# Mutations in a nanobody modelled against a Desulfurella DUF721 protein

The starting design is a 113-residue nanobody (VHH) that sits mainly on a helical surface of a DUF721 domain-containing protein from Desulfurella. All structures and binding outcomes here are computed predictions, not measurements.

Target: MALVDISTATFDLLKDLGLERAVYIVKAKDIFRQLNFDENSVCVLNYKEGTLTLGVCNSIWHQEIENIKDIIIKKLNELSSDLKFDTIVVKEINL

Starting nanobody: EVQLVESGGGVVQPGGSLRLSCVASRIILGKVVVAWYRQTPGNQRDWLATIARLGVTFYADSVKGRFTVSRDNAKNTVYLQMNSLRPEDTALYYCRDDTNGYWGQGTLVTVSS

Computed backbone of the complex, before any changes:
Amino acid sequence: MALVDISTATFDLLKDLGLERAVYIVKAKDIFRQLNFDENSVCVLNYKEGTLTLGVCNSIWHQEIENIKDIIIKKLNELSSDLKFDTIVVKEINL
Amino acid sequence: EVQLVESGGGVVQPGGSLRLSCVASRIILGKVVVAWYRQTPGNQRDWLATIARLGVTFYADSVKGRFTVSRDNAKNTVYLQMNSLRPEDTALYYCRDDTNGYWGQGTLVTVSS
């Protein structure tokens, strides 16, 4: 049984219980992973109402994400069927 | 004066390959985001591929798997390798320094039997 099928049923249950934000955070992580960034350098910290928060490992990656955030947003919106991505917030963290 | 110069365009049959080059003066292409675009008559320029400073690459769905962007920092050159070319790939191809907003003048690619 493919995990995607099980995850879809879980997604619908969580929406029915009013836990939609937690569901969207999981979906945002799955969509972002498709961009194939190095997980030791960049990760998803949060998603809320069009704002994706990314953690980066240092200031060099902070600058890189800032330089390409428009194309990241474009690609995320192309990959997503039901989430929108309007803004990226970048935070430097220990990864 | 900053200048971006594309070359390598030409006429090729469907299924063929070309490699475009973008050479820059007065900017270091390894320190900026560089992208490739193309334009057909009567249309806006379409984004194709991007290579960022740390080497992350992105592709439009229409060219993913057929086109590859790369950079040679020693030659201050960004390349677009185009494989499996189709008649609809016929266009004027531009490189752009997306960080600073500088455009090249373009190189023509024609895919025709």
């Amino acid at each position: 049984m493919a995990l995607v099928d099980i995850s879809t049923a879980t997604f619908d249950l969580l929406k029915d219980l009013g836990l939609e934000r937690a569901v969207y955070i999981v979906k945002a992580k799955d969509i972002f992973r498709q961009l194939n960034f190095d997980e030791n350098s960049v990760c998803v910290l949060n998603y809320k109402e069009g704002t994706l928060t990314l953690g980066v490992c240092n200031s060099i990656w902070h600058q890189e994400i800032e330089n390409i955030k428009d194309i990241i947003i474009k690609k995320l919106n192309e990959l997503s069927s039901d989430l929108k991505f309007d803004t990226i917030v970048v935070k430097e963290i220990n990864l | 004066e900053v200048q971006l110069v594309e070359s390598g365009g030409g006429v090729v049959q469907p299924g063929g390959s070309l490699r475009l080059s973008c050479v820059a003066s007065r900017i270091i292409l390894g320190k900026v985001v560089v992208a490739w675009y193309r334009q057909t008559p009567g249309n806006q320029r379409d984004w194709l591929a991007t290579i960022a400073r740390l080497g992350v690459t992105f592709y439009a769905d229409s060219v993913k798997g057929r086109f590859t962007v790369s950079r040679d920092n020693a030659k201050n050159t960004v390349y677009l390798q185009m494989n499996s070319l189709r008649p609809e790939d016929t266009a004027l191809y531009y490189c752009r320094d997306d960080t600073n907003g500088y455009w090249g003048q373009g190189t023509l690619v024609t895919v025709s039997s």

Numbering is sequential along each chain, without an antibody scheme. In CDR2, nanobody A52, L54, V56 and F58 together cover target F37, I60, W61, E64, I68, I71 and I72. Nanobody R53 hydrogen-bonds to the target I60 backbone, and the backbones of R53 and L54 bond to target E64. CDR1 V33 rests on target N67 and I68, while framework W47 and D61 and the Y59 backbone meet target K75.

Mutations always refer to the nanobody. Each mutant is made from, and compared with, the best design so far, called the parent.

## 1. K31L/A52T/R53T

With K31L/A52T/R53T, predicted binding deteriorates sharply. The mutations enlarge A52, which touches target I68, and remove the arginine that bonds to the target I60 backbone; K31 has no steady contact. No reliable complex emerges, and the three effects cannot be separated.

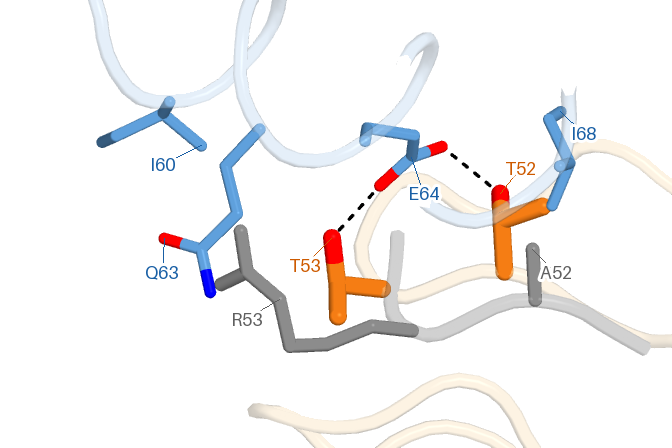
R53T and A52T near target I60, E64 and I68, with old side chains gray, new ones orange and target residues blue. The close-ups each come from a single predicted structure, whose polar contacts are dashed; only those that persist from model to model count as bonds in the text.

## 2. L54F

The modelled grip of L54F is far looser than the parent's. Leucine lies against target I60, W61 and E64. The mutant cannot be placed with confidence, perhaps because a rigid ring fits this spot poorly.

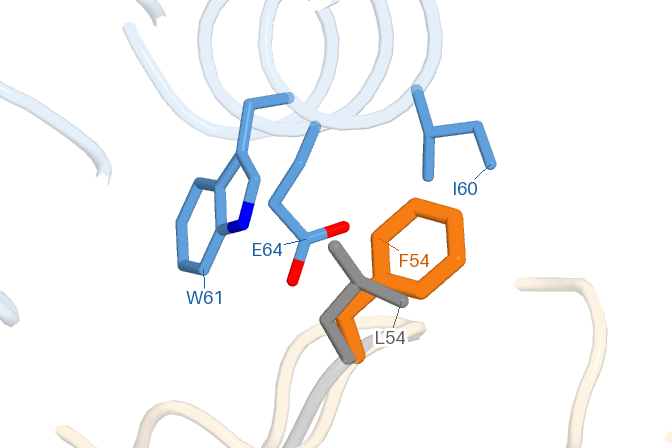
L54F laid onto the parent's pose, with target I60, W61 and E64.

## 3. V33S/A52P/F58Y

V33S/A52P/F58Y is predicted to be a much worse binder. All three original side chains touch target I68. Serine and tyrosine add polarity there and proline constrains the loop, so any could account for the uncertain pose.

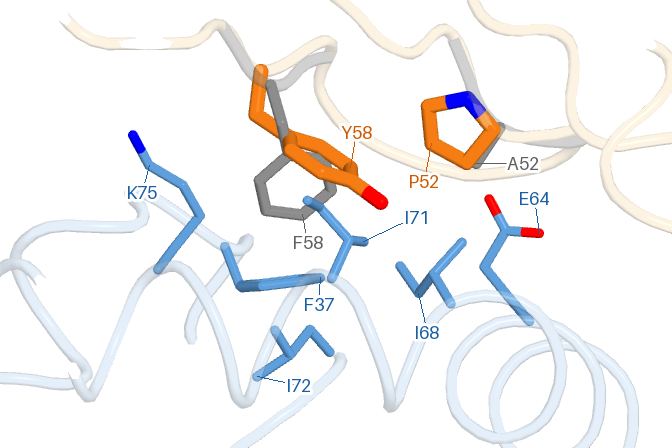
F58Y and A52P overlaid on the parent's pose, near target F37, I68 and I71.

## 4. V56L

The model suggests that V56L hinders recognition of the target. Valine nestles against target F37 and W61, whereas leucine yields no dependable pose. Its extra length may be awkward between these aromatic residues.

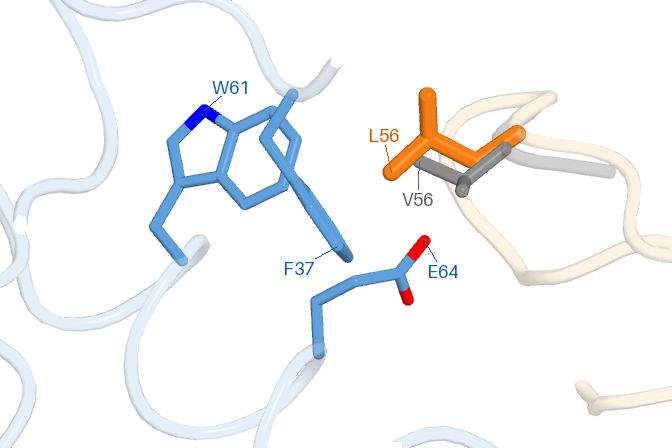
V56L beside target F37, W61 and E64.

## 5. L54I

Computed binding falls steeply with L54I, and the pose is unresolved. Isoleucine matches leucine in size but branches closer to the backbone, which at this position bonds to target E64. Shape therefore seems to matter as well as hydrophobicity.

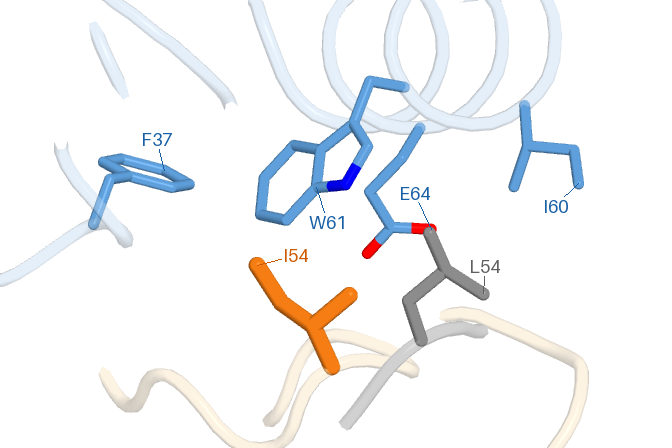
L54I with target F37, I60, W61 and E64.

## 6. V33F

V33F greatly tightens the predicted grip and becomes the parent. Phenylalanine keeps valine's contacts with target N67 and I68 and extends to I71, plausibly burying more of the helix's nonpolar face.

The pose also shifts. Nanobody W47 trades target I71 for L35, L54 trades W61 for Q63, and A52 leaves I68. The G55 backbone gains a hydrogen bond to target E64, so the benefit may come partly from this reseating.

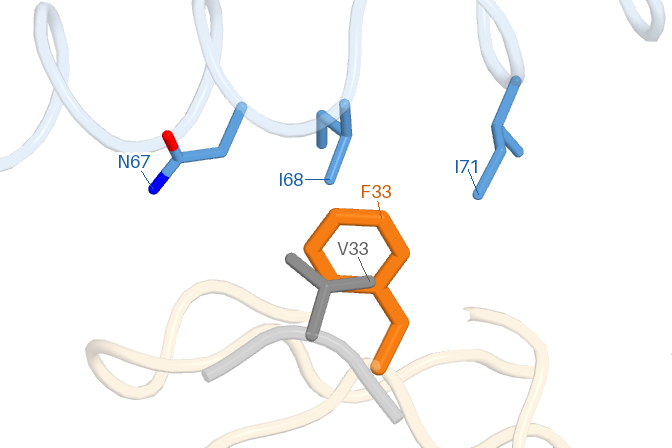
V33F against target N67, I68 and I71.

## 7. F33L/F58Y/D98I

F33L/F58Y/D98I is expected to bind far more weakly, and its placement is unreliable. It removes the ring beside target I71 and adds a hydroxyl to F58, which now contacts target L35, F37, I68 and K75. CDR3 D98 only grazes target I71 in the parent. No single mutation can be blamed.

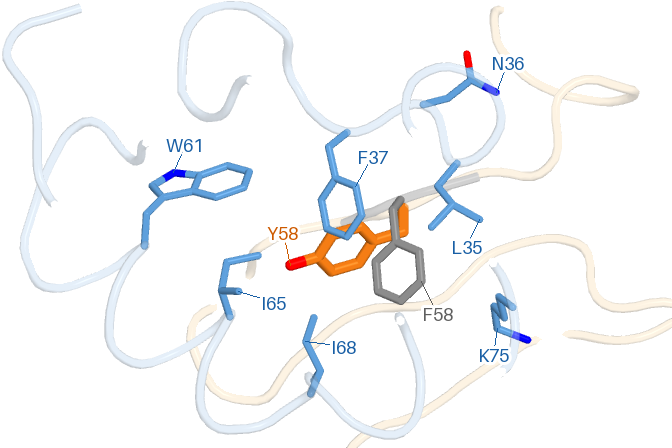
F58Y superimposed on the parent's pose, among target L35, F37, I68 and K75.

## 8. A52R/R53M/Y59T

The model indicates that A52R/R53M/Y59T severely hinders recognition. In the parent, A52 and the R53 backbone meet target E64, and the Y59 backbone bonds to target L35 and N36. The mutant has no well-defined pose; arginine may crowd the alanine site despite the nearby negative charge, but this is not tested alone.

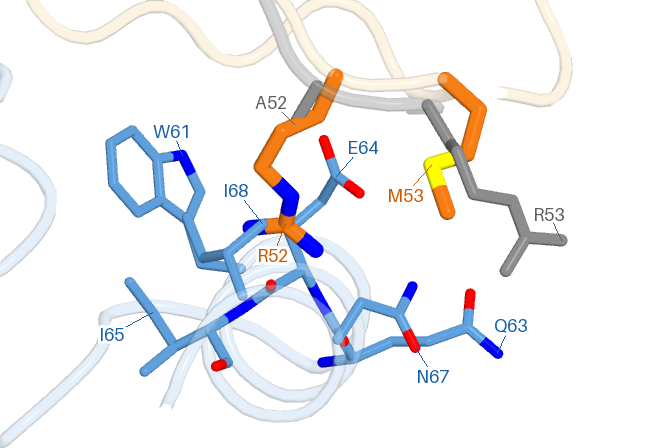
A52R and R53M laid onto the parent's pose, near target Q63, E64 and N67.

## 9. V56Y

Predicted binding deteriorates greatly with V56Y. Valine now fits against target F37, W61 and E64 and bonds to E64 through its backbone. Tyrosine gives no trustworthy complex, consistent with limited room.

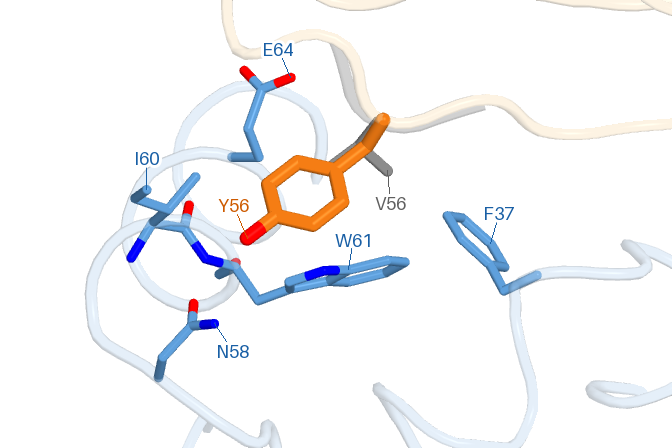
V56Y overlaid on the parent's pose, with target F37, W61 and E64.

## 10. R53K

The computed grip tightens with R53K, which is carried forward. Both residues are positively charged and make the same backbone hydrogen bond to target E64. Arginine's original bond to target I60 is already absent in the parent. The contacts do not explain the gain.

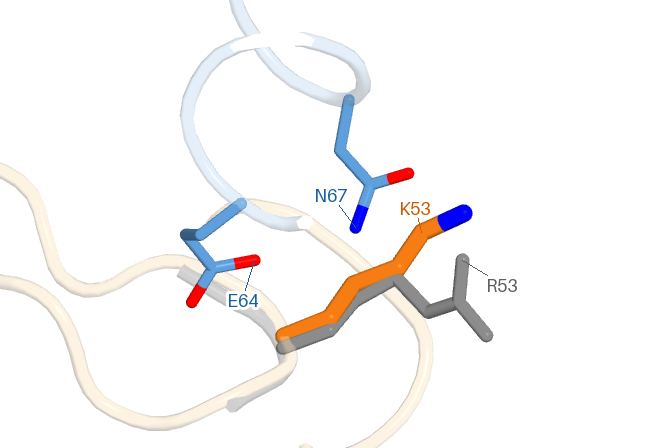
R53K near target E64 and N67.

## 11. L54R/F58P/Y59S

L54R/F58P/Y59S is modelled as a far poorer binder, with no credible pose. It puts a charge in place of the leucine on target I60 and removes the ring covering target L35, F37 and I68. Proline could also distort the neighbouring backbone at 59, which bonds to target L35 and N36.

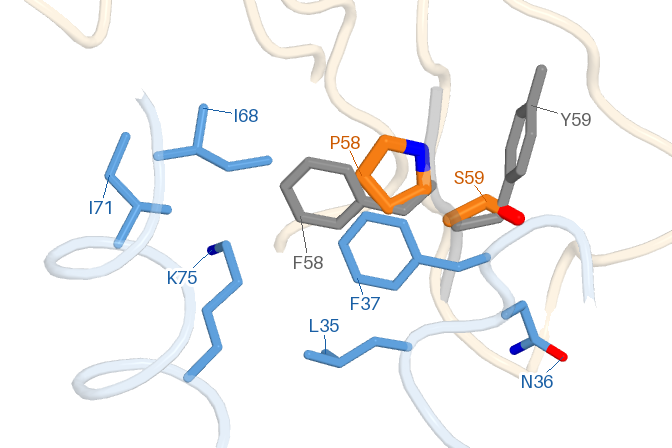
F58P and Y59S superimposed on the parent's pose, near target L35, N36 and F37.

## 12. A52T/F58I/Y59R

The model suggests that A52T/F58I/Y59R strongly impairs recognition. It adds bulk beside target E64, shrinks the side chain over target L35 and I68, and places a charge near target N36. With the pose uncertain, their individual roles remain open.

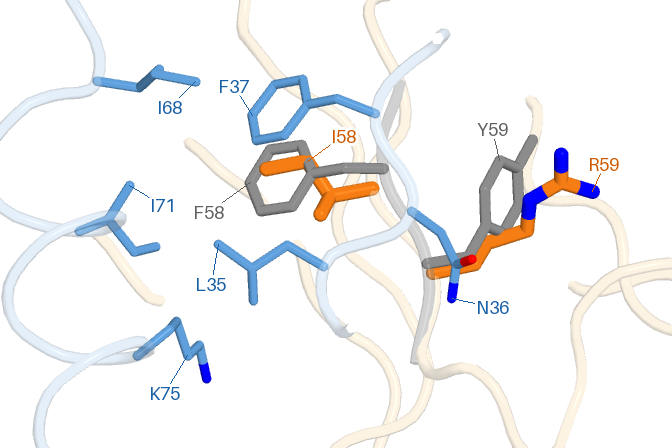
F58I and Y59R near target L35, N36, F37 and I68.

## 13. I28T/K31G/F33I

Predicted binding improves greatly with I28T/K31G/F33I, the new parent. Isoleucine at 33 retains the contacts with target I68 and I71 but drops the one with polar N67. Positions 28 and 31 make no steady contact before or after. A closer aliphatic fit or a change in CDR1 conformation could contribute, but none of the three mutations is isolated.

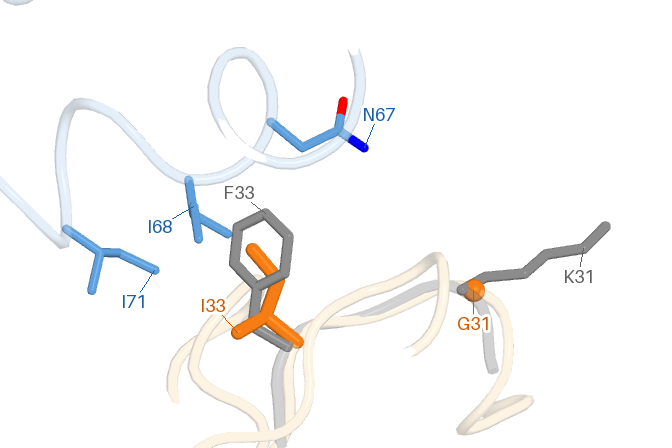
F33I and K31G, with target N67, I68 and I71.

## 14. V56K

V56K loosens the modelled grip considerably and leaves the pose in doubt. Lysine could in principle pair with target E64, but its long, charged side chain probably suits the F37 and W61 surface less well than compact valine.

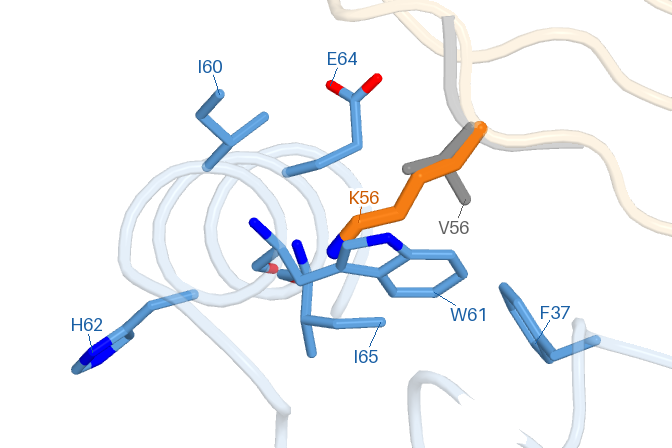
V56K laid onto the parent's pose, near target F37, W61 and E64.

## 15. T50D

T50D is predicted to be a much weaker binder. CDR2 T50 only brushes target K75, and aspartate might form a salt bridge there, yet no reliable complex results. Partly burying a charge near target I71 may cost more than such pairing returns.

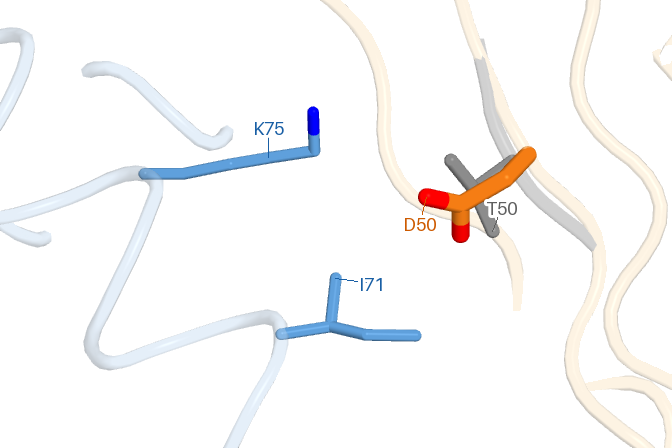
T50D overlaid on the parent's pose, with target I71 and K75.

## 16. V56H

The model indicates that V56H greatly hinders recognition. Histidine keeps the contacts with target W61 and E64, reaches I60 and adds a hydrogen bond to E64, but loses F37. The new bond apparently does not compensate for valine's fit. Leucine, tyrosine, lysine and histidine are all larger than valine, suggesting a size limit.

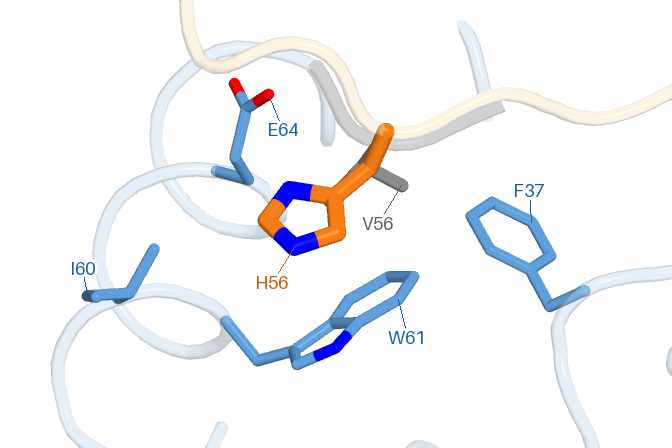
V56H among target F37, I60, W61 and E64.

## 17. F58I

Computed binding drops sharply with F58I. Phenylalanine spans target L35, F37, I68 and K75, whereas isoleucine retains only F37. Hydrophobicity alone seems insufficient without the ring's reach. This loss could also contribute to the result for mutant 12.

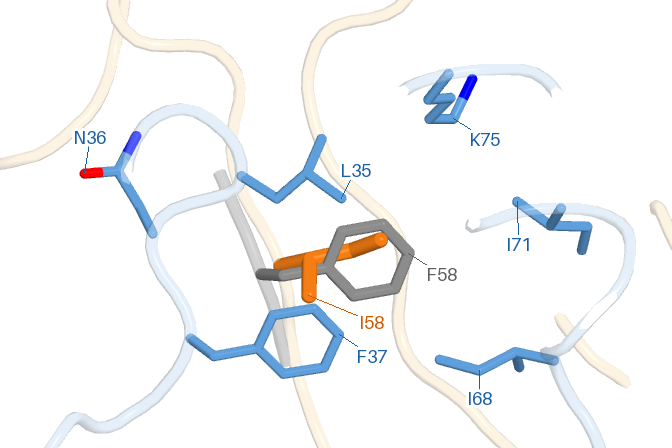
F58I with target L35, F37, I68 and K75.

## 18. K53R

K53R markedly loosens the predicted grip. The backbone hydrogen bond to target E64 persists, so the contacts again offer no explanation. The result agrees with mutant 10, showing a computed preference for lysine in both CDR1 backgrounds.

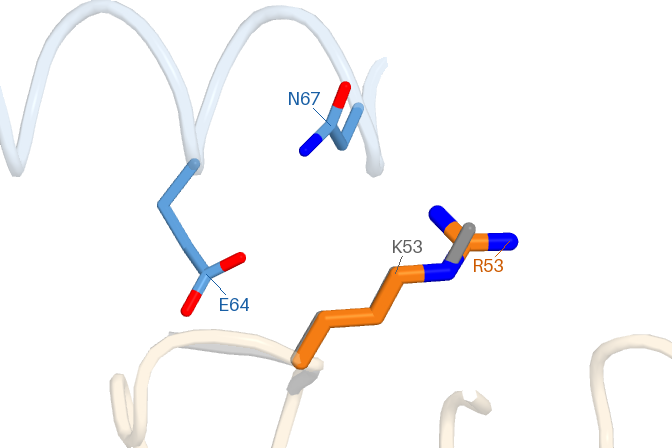
K53R beside target E64 and N67.

## Final design and target preferences

The best design is mutant 13, which carries I28T/K31G/V33I/R53K relative to the start. It is predicted to bind far better than the starting nanobody, with a confidently modelled interface.

Final nanobody: EVQLVESGGGVVQPGGSLRLSCVASRITLGGVIVAWYRQTPGNQRDWLATIAKLGVTFYADSVKGRFTVSRDNAKNTVYLQMNSLRPEDTALYYCRDDTNGYWGQGTLVTVSS

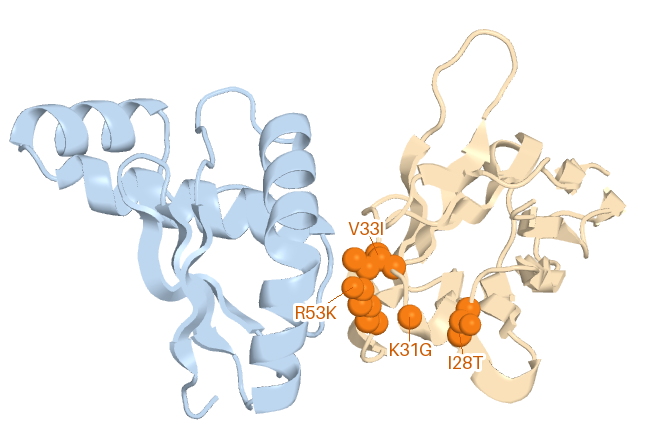
The final complex, with the target pale blue, the nanobody pale orange and side chains that differ from the start as orange spheres.

The predictions favor close nonpolar packing around a backbone anchor. The backbone of nanobody residues 53 to 56 hydrogen-bonds to target E64, and that of Y59 to target L35 and N36. The framework extends the interface: W47 rests on target L35 and K75, D61 forms a salt bridge with target R33, and K64 touches target N36. These framework residues are untested by mutation.

The favored side chains are a hydrophobic residue at 33 that reaches target I68 and I71, leucine at 54 against target I60, compact valine at 56 against target F37 and W61, and phenylalanine at 58 across target L35, F37 and I68. At 33, phenylalanine outperforms valine, and isoleucine appears in the best design alongside T28 and G31. Lysine is preferred to arginine at 53. Alanine is the cautious choice at 52, although its replacements are tested only in combination.

The predictions argue against enlarging residue 56, reshaping L54, removing the ring at 58 or placing aspartate at 50, even where a new hydrogen bond or charge pair looks available.